# Mutating an antibody Fv against a Rieske domain-containing protein

The target is a Rieske domain-containing protein from Ferroplasmaceae: MIKMAWTEVADESELKAGESKAFEVNGKKILISNVDGNIYSIDSICTHMGGDLSKGKKENGIVICPKHHAQFDLKTGKVVKNVGGFVRTMTRKEASDLKSYNVKIEDGKIKIDL

The starting Fv, with heavy (H:) and light (L:) chains each numbered sequentially, is: VH: QVQLQESGPGLVKPSETLSLTCTVSGFIDDYDSLHWVRQAPGKGLEWLGVIVNKVNYMYNTPFTSRLTISVDTSKNQFSLKLSSVTAADTAVYYCARNSLGGRYHWGQGTLVTVSS VL: EIVLTQSPDFQSVTPKEKVTITCRASQSVGSYLHWYQQKPDQSPKLLIKHASTLESGIPSRFSGSGSGTDFTLTINSLEAEDAATYYCQQNYIAHLTFGQGTKLEIK

Structure prediction before any mutation:
Amino acid sequence: MIKMAWTEVADESELKAGESKAFEVNGKKILISNVDGNIYSIDSICTHMGGDLSKGKKENGIVICPKHHAQFDLKTGKVVKNVGGFVRTMTRKEASDLKSYNVKIEDGKIKIDL
Amino acid sequence: QVQLQESGPGLVKPSETLSLTCTVSGFIDDYDSLHWVRQAPGKGLEWLGVIVNKVNYMYNTPFTSRLTISVDTSKNQFSLKLSSVTAADTAVYYCARNSLGGRYHWGQGTLVTVSS
Amino acid sequence: EIVLTQSPDFQSVTPKEKVTITCRASQSVGSYLHWYQQKPDQSPKLLIKHASTLESGIPSRFSGSGSGTDFTLTINSLEAEDAATYYCQQNYIAHLTFGQGTKLEIK
């Protein structure tokens, strides 16, 4: 496996506690979040039906997908609450965990290792 | 009950590297934020930096060229290295952990004196 | 960098009095402002998180208020054991900062 190079995405001061922003990095849409002062990175596209998590509601370190309300932990990408049984039955799909990425802050810049 | 304990030399010579270890009495969770904070005698608290998830880190601006924070989860330890020390680095050094759920735990602190 | 400025730097206080300490941020930190107590020769202890939430095990005489740039720590009916230095701290941005501290002494 070949490690990706660190990619600069933003100034650390641009991302305030409770905020998330999406960036396209090497063809991947990545969500970067400040949770209580720490920066985390996960895939920005919901694994259920492709909802844009950057447009989802964020609360207590959780993002709620705007399409069918699957909930993901912003720090880990893990599913916290899946779609309802009716939605799962009608779409024949449920959400799975999002991939998370390493983040560092150097010289005030947020960098991601894809 | 989680406890943190700093350990390392109490005396360091100028220009050398200050090296401290914080031992956590439980497991270090991948998502714990692990901090070093120091306090010069008679002065306020100064945040040095944080590491999260073993590789996600931020160092306070004055220390970016001299500071390294690392984690050894097999030993439930994280460490501080501060290179090229001077008398201005004399302080009590605290380790601190903020776990999932917002619980904060601090070590007892260890005094490091930089003197020839 | 977000600078936190506390007032007063020092205060000599009498037991049973109400004590108020302020913290002003150089820019808004929303409610991401926390209060610590540090007694002599001890490590800091979290009192209040997110401006107004009392940490478990902290006496109810402590309270916090404020948002944005102006924050207050209040001690209702001071006890002798509350003699300590108090710090505010923000984690609104990743570059974490502390206030300079407010020392309370017993008269």

All structures and binding effects described here are computed, and however reasonable they look, none has been measured.

## H:M58I

What happens when a flexible methionine in CDR-H2 becomes a branched isoleucine?

Prediction: The modelled interface deteriorates. H:M58 rests against the target's E12 and I105, whereas the mutant cannot be placed reliably on the target. Isoleucine's shorter reach may matter in this setting, but there are no new contacts to confirm that. The starting design remains the reference, the best design so far.

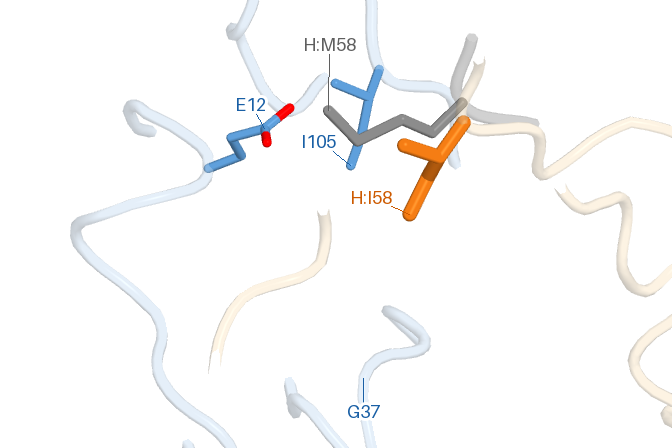
H:M58I near target E12, G37 and I105, with the old side chain gray, the new one orange and target residues blue. In every panel, a dashed line is a polar contact in that particular model; the text goes by what most predictions agree on, which may be fewer bonds.

## L:I93T

How does a polar threonine compare with isoleucine in CDR-L3?

Prediction: The mutation is tolerated, with no clear gain. L:I93 lies against target S13, while threonine only grazes target E12, K16, N34 and G37. The backbone hydrogen bond from L:H95 to target E12 also disappears. A hydrophobic side chain seems dispensable here, and the reference is unchanged.

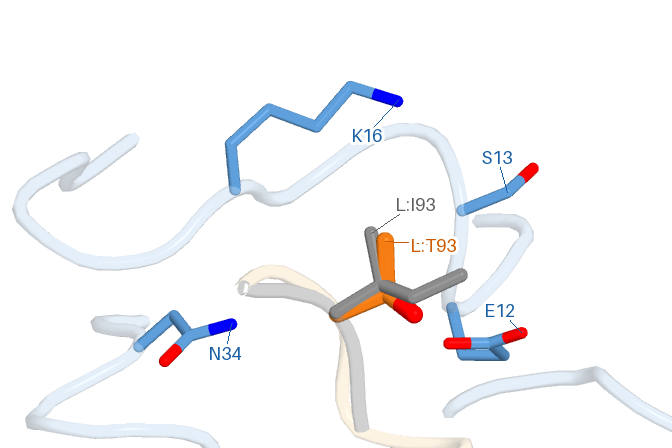
L:I93T with target E12, S13, K16 and N34.

## H:S33Y

What does an aromatic ring do in place of this CDR-H1 serine?

Prediction: It is severely damaging. H:S33 makes only glancing contact with target N38, and with tyrosine no dependable binding arrangement emerges. The ring may need more room than the site offers, so a light contact need not mean free space. Serine stays.

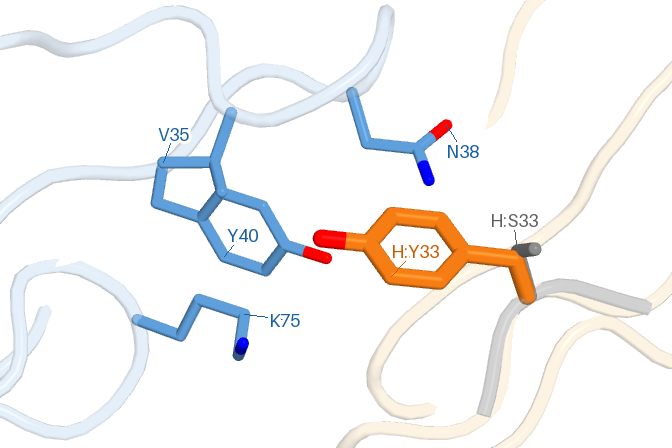
H:S33Y laid onto the reference pose, beside target V35, N38, Y40 and K75.

## H:V55T

Does it matter if a methyl group in CDR-H2 becomes a hydroxyl?

Prediction: The modelled interface holds about level. H:V55 sits against target N102, and the similarly shaped threonine keeps that contact while adding a hydrogen bond to it. The bond may only repay the cost of taking polar groups out of water. The reference keeps valine.

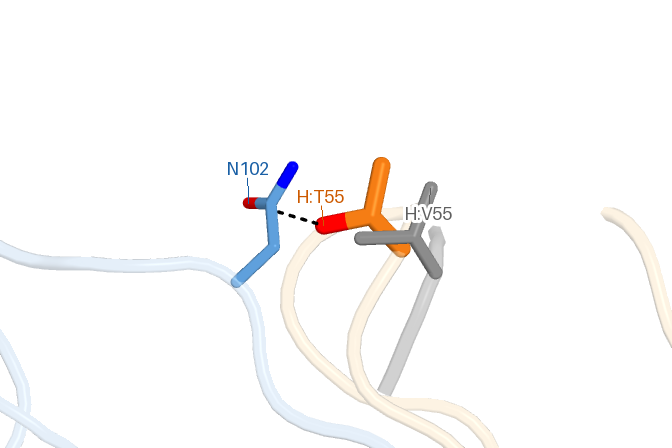
H:V55T next to target N102.

## H:S33Q

How does a flexible, polar glutamine fare at H:33?

Prediction: The modelled interface deteriorates sharply. Serine's faint contact with target N38 gives way to a complex too uncertain to interpret. Glutamine could in principle hydrogen bond with asparagine, but its extra length is probably hard to accommodate. The mutation is dropped.

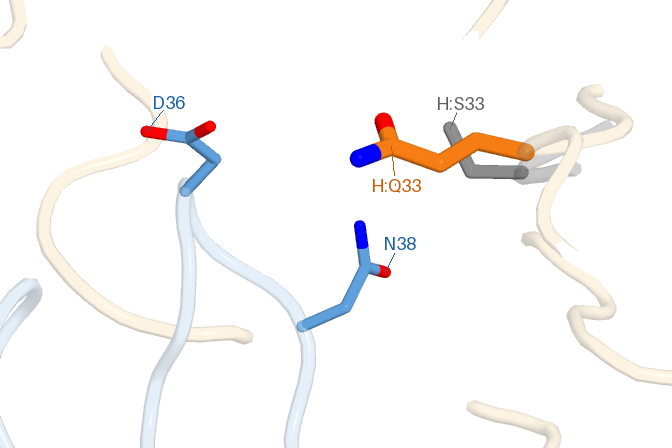
H:S33Q with target D36 and N38.

## H:V52I

What is the effect of one extra carbon on this CDR-H2 valine?

Prediction: The modelled interface improves. Valine and isoleucine both nestle against target N38 and Y40, so the partners are the same. The longer side chain plausibly fills the space beside the tyrosine ring more fully while keeping valine's branched shape. This mutant becomes the reference.

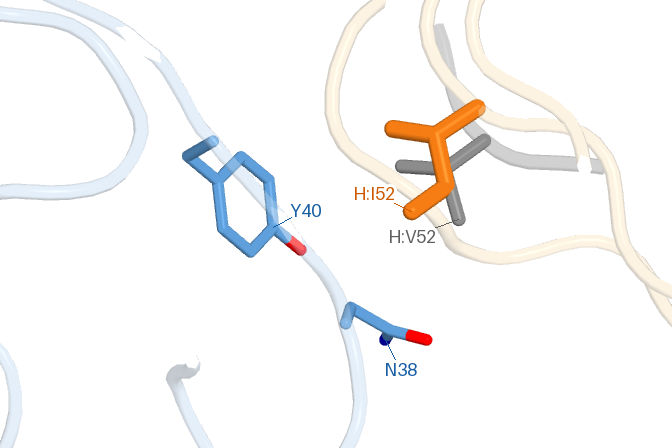
H:V52I beside target N38 and Y40.

## H:N56H

What follows when an amide in CDR-H2 is exchanged for an imidazole ring?

Prediction: The exchange is highly damaging. H:N56 lies along target N102 and V103 and hydrogen bonds to the V103 backbone, while the histidine mutant has no trustworthy placement. A backbone partner has little freedom to adjust, so the bulkier ring may fail to meet it. Asparagine is retained.

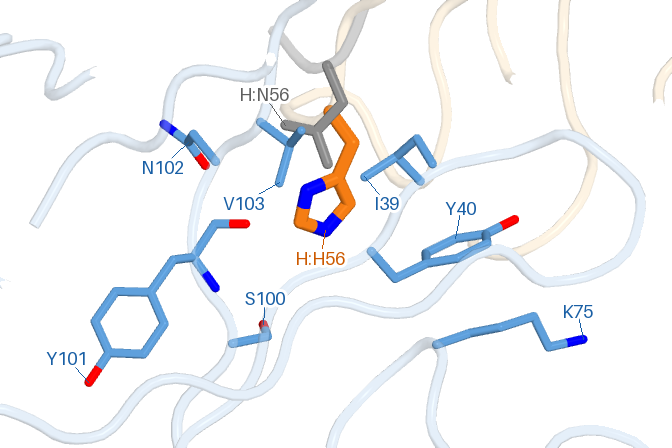
H:N56H among target Y40, S100, Y101, N102 and V103.

## H:S33D

How does a short, acidic side chain behave at H:33?

Prediction: Aspartate is strongly damaging. Where serine brushes target N38, this mutant yields no reliable contacts to inspect. Aromatic, neutral polar and acidic replacements all fare badly, and all are larger than serine, which points to size as the likely common cause. The reference stands.

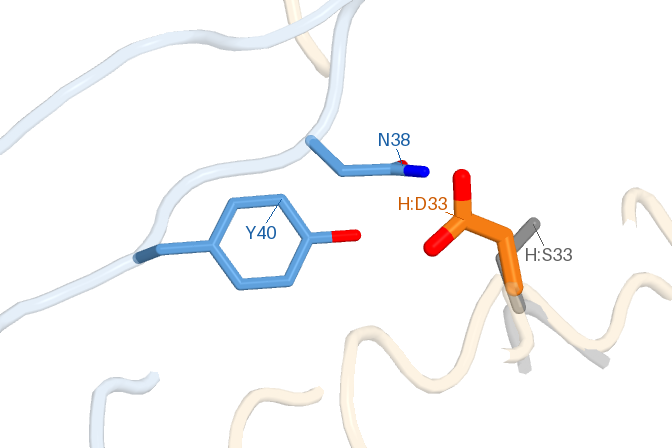
H:S33D superimposed on the reference pose, near target N38 and Y40.

## H:N56R

What does a long, positively charged arginine do at H:56?

Prediction: The modelled interface deteriorates greatly. Asparagine contacts target N102 and bonds to the backbone of target V103, but with arginine the binding geometry is unresolved. Arginine has plenty of hydrogen bond donors, so, as with histidine, the problem is probably fit. H:N56 stays.

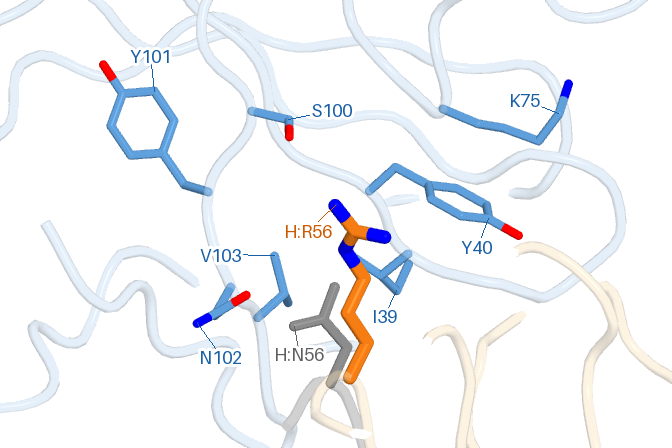
H:N56R among target Y40, S100, Y101, N102 and V103.

## L:Y32L

How does leucine compare with tyrosine in CDR-L1?

Prediction: The mutation is very damaging. L:Y32 leans on target A17 and D36, and the leucine mutant finds no well-defined position on the target. A broad, flat ring with a polar tip may suit these loop residues better than a branched hydrocarbon does. Tyrosine is kept.

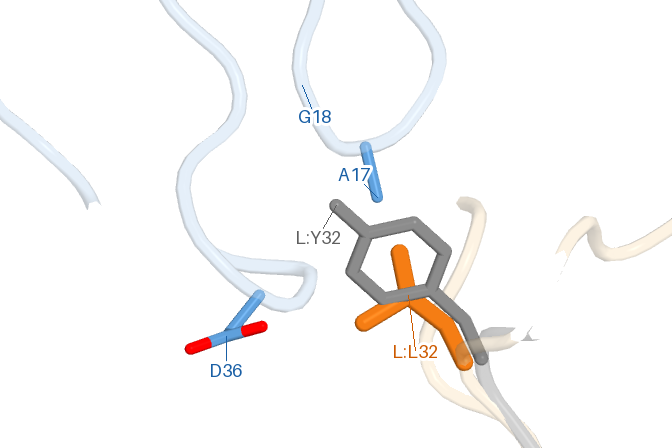
L:Y32L laid onto the reference pose, with target A17, G18 and D36.

## H:Y31H

What changes with a smaller aromatic ring in CDR-H1?

Prediction: Histidine is tolerated, ranking about even with the reference. Both rings contact target Y40, K75 and T76. Tyrosine's hydrogen bond to target S100 goes, and histidine's backbone bonds to Y40. Elsewhere, H:N56 gains a bond to the backbone of target I39, while L:H95 loses its bond to target E12. These trades seem to cancel, and tyrosine remains.

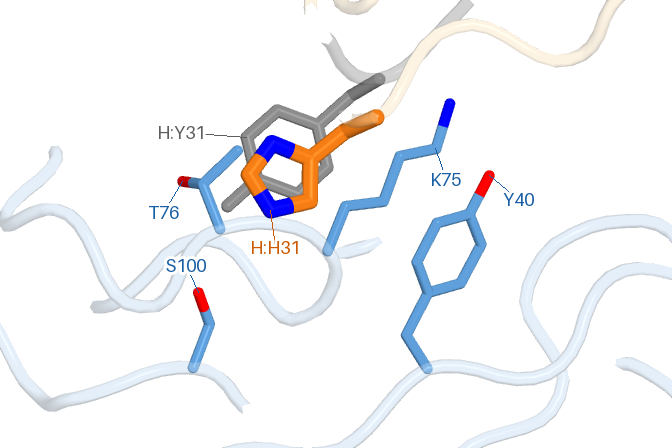
H:Y31H with target Y40, K75, T76 and S100.

## H:M58I with H:I52 present

How does isoleucine at H:58 fare in the current reference?

Prediction: Here it is advantageous. Methionine rests against target I105, which isoleucine only skims. H:V55 gains a backbone-to-backbone hydrogen bond with target V103 but loses contact with target N102. Also lost are the H:Y31 contact with target K75 and the L:H50 hydrogen bond to target D36.

These contacts do not readily explain the gain. The same mutation is damaging in the starting design, which differs only at H:52, so the two CDR-H2 positions may jointly influence how the loop settles. The new reference carries H:I52 and H:I58.

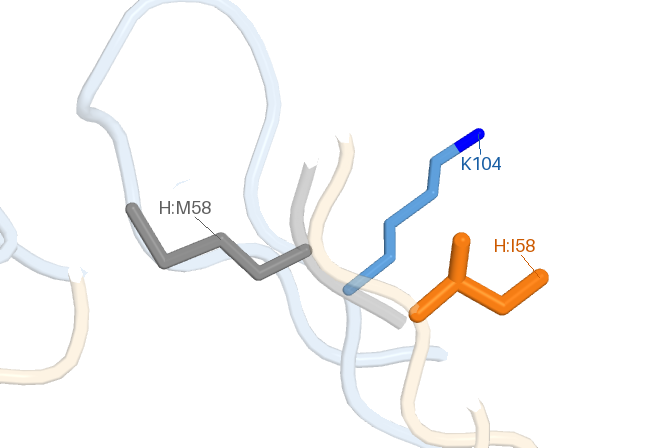
H:M58I near target K104, with the previous binder laid onto the mutant's pose.

## H:V50L

What happens when valine at the start of CDR-H2 grows to leucine?

Prediction: The modelled interface deteriorates markedly. Either residue only just reaches target N38. The H:Y31 and H:V55 contacts with target K75 and N102 return, and H:N56 replaces H:V55 in bonding to the backbone of target V103. L:H95 loses its bond to target E12. This reshuffling does not account for so large a drop. Valine is retained.

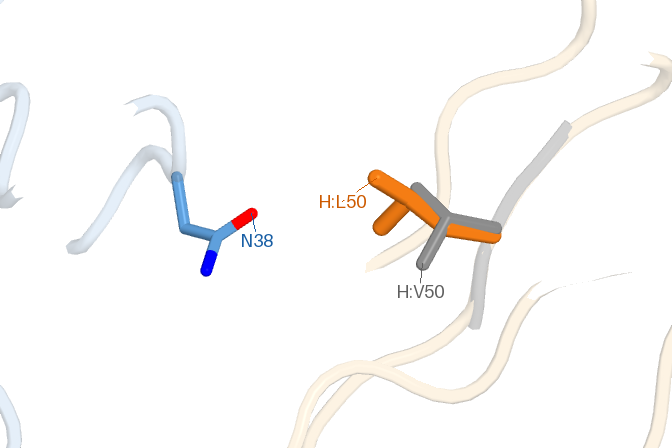
H:V50L beside target N38.

## L:L96R

What comes of replacing a CDR-L3 leucine with arginine?

Prediction: The mutation is advantageous. Leucine has no consistent contact with the target. Arginine lies against target G37 and hydrogen bonds to the backbones of D36 and G37, as well as to N38. Its length and multiple donors appear well suited to the oxygen atoms along this turn.

Elsewhere, L:H50 regains its bond to target D36 and H:N56 its bond to target V103, while H:V55 trades its V103 bond for contact with target N102. L:R96 joins the reference.

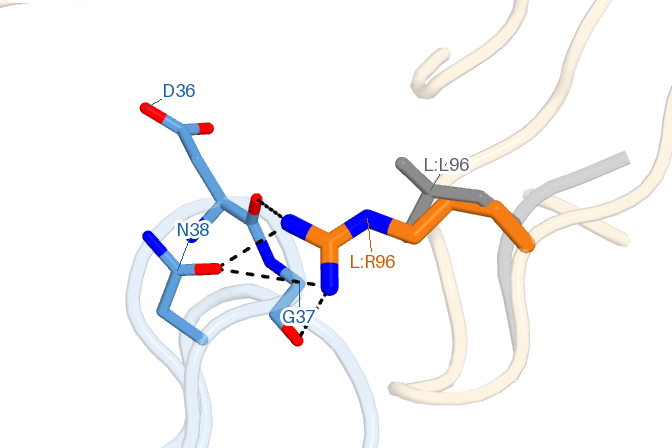
L:L96R with target D36, G37 and N38.

## L:A94K

How does lysine fare in place of a small CDR-L3 alanine?

Prediction: It is severely damaging. Alanine tucks against target I39, whereas lysine forms a salt bridge with target E12, and the antibody shifts. H:Y57 loses its backbone bond to target V103 and its contact with K104, and H:V55 leaves target N102. New contacts form from H:Y31, H:N53 and H:N56 to target S100, Y40 and K104, respectively. The salt bridge apparently cannot pay for the disturbed fit, and alanine stays.

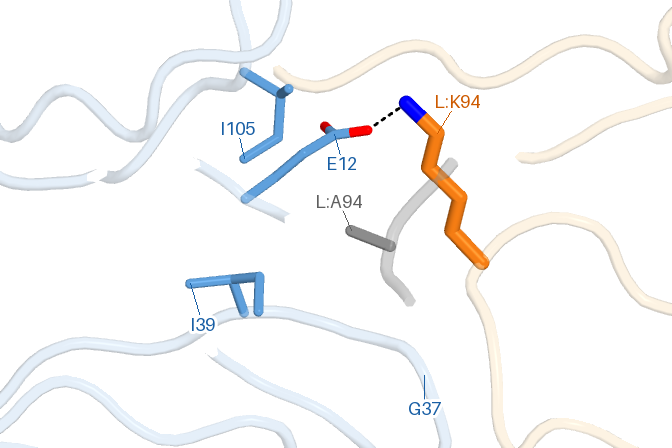
L:A94K among target E12, G37, I39 and I105.

## L:Y92N

What is the effect of trading this CDR-L3 tyrosine for asparagine?

Prediction: The modelled interface is about as good as before. Tyrosine's contact with target K16 is lost, but the hydrogen bonds to target A17 and N34 persist. Both come from the backbone of L:92, which may be why the ring is dispensable. The reference does not change.

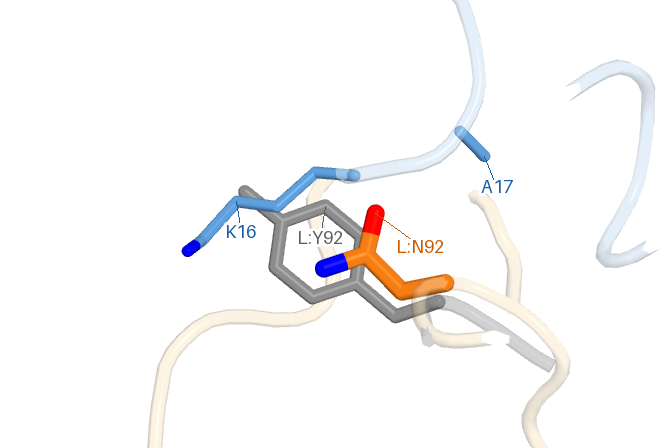
L:Y92N next to target K16 and A17.

## H:I58W

What does a large tryptophan do at H:58?

Prediction: The modelled interface improves. In the current reference, isoleucine contacts only target I105, while tryptophan spans target N38, I39 and I105. H:Y57 loses its backbone bond to target V103, but covering two hydrophobic isoleucines with a broad ring plausibly outweighs that. This mutant becomes the reference.

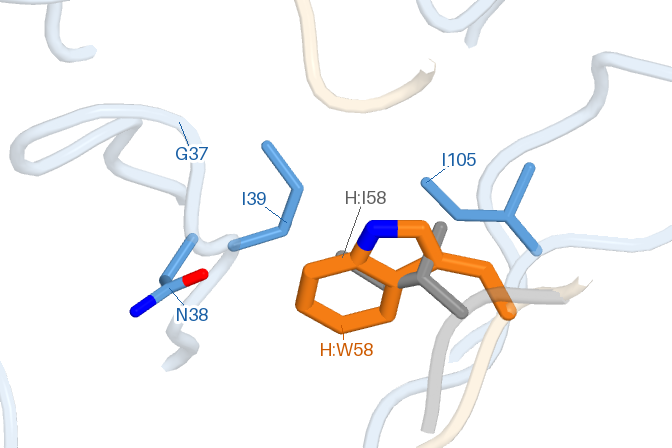
H:I58W with target G37, N38, I39 and I105.

## L:N91T

How does threonine compare with asparagine at this CDR-L3 position?

Prediction: The swap is tolerated, without a clear advantage. Both residues sit against target D36 and share a backbone-to-backbone hydrogen bond with target G37. Asparagine bonds to the backbone of D36 and threonine to its side chain, apparently an even exchange. Asparagine remains.

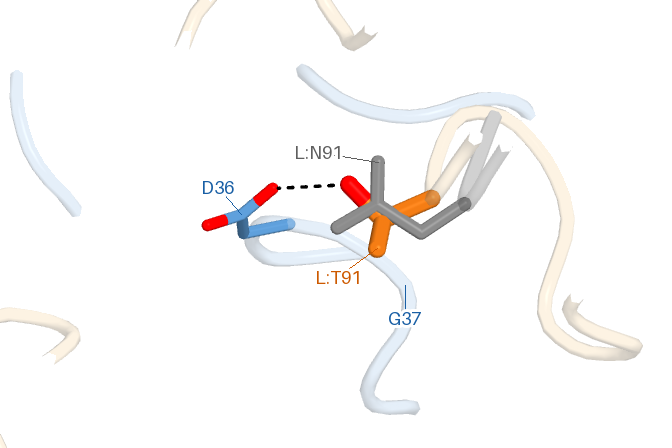
L:N91T beside target D36 and G37.

## The design with H:V52I, H:M58W and L:L96R

The best design of the series carries these three mutations, and its confidently modelled interface ranks far above that of the start.

Its sequence is: VH: QVQLQESGPGLVKPSETLSLTCTVSGFIDDYDSLHWVRQAPGKGLEWLGVIINKVNYWYNTPFTSRLTISVDTSKNQFSLKLSSVTAADTAVYYCARNSLGGRYHWGQGTLVTVSS VL: EIVLTQSPDFQSVTPKEKVTITCRASQSVGSYLHWYQQKPDQSPKLLIKHASTLESGIPSRFSGSGSGTDFTLTINSLEAEDAATYYCQQNYIAHRTFGQGTKLEIK

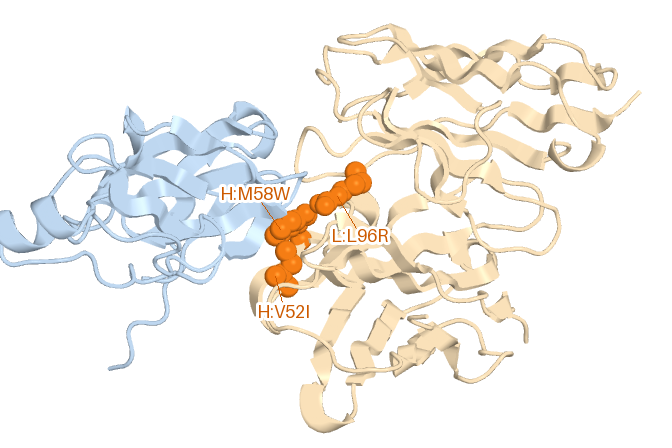
The whole final complex, with the target pale blue, the binder pale orange and side chains that differ from the start as orange spheres.

## What this target wants from a binder

The predictions favor a binder that meets the target's D36 to N38 turn with hydrogen bonds and covers the neighboring strands with hydrophobic side chains. At the turn, they favor the long, donor-rich L:R96, supported by L:H50, a small polar residue at L:91 and the ring of L:Y32. On the strands, they favor H:I52 against target N38 and Y40, and H:W58 across target N38, I39 and I105.

Along target N102 to E106, the compact amide of H:N56 is preferred, while H:Y57 bonds to the backbone of target I105 and to E106. H:31 accepts tyrosine or histidine against target Y40, K75 and T76. H:55, L:92 and L:93 tolerate the polar replacements tried.

The predictions disfavor enlarging H:S33, H:V50, H:N56 or L:A94, and replacing the L:Y32 ring with leucine. An added hydrogen bond or salt bridge does not ensure better predicted binding, and as H:M58I shows, a mutation's effect can reverse when a nearby residue changes.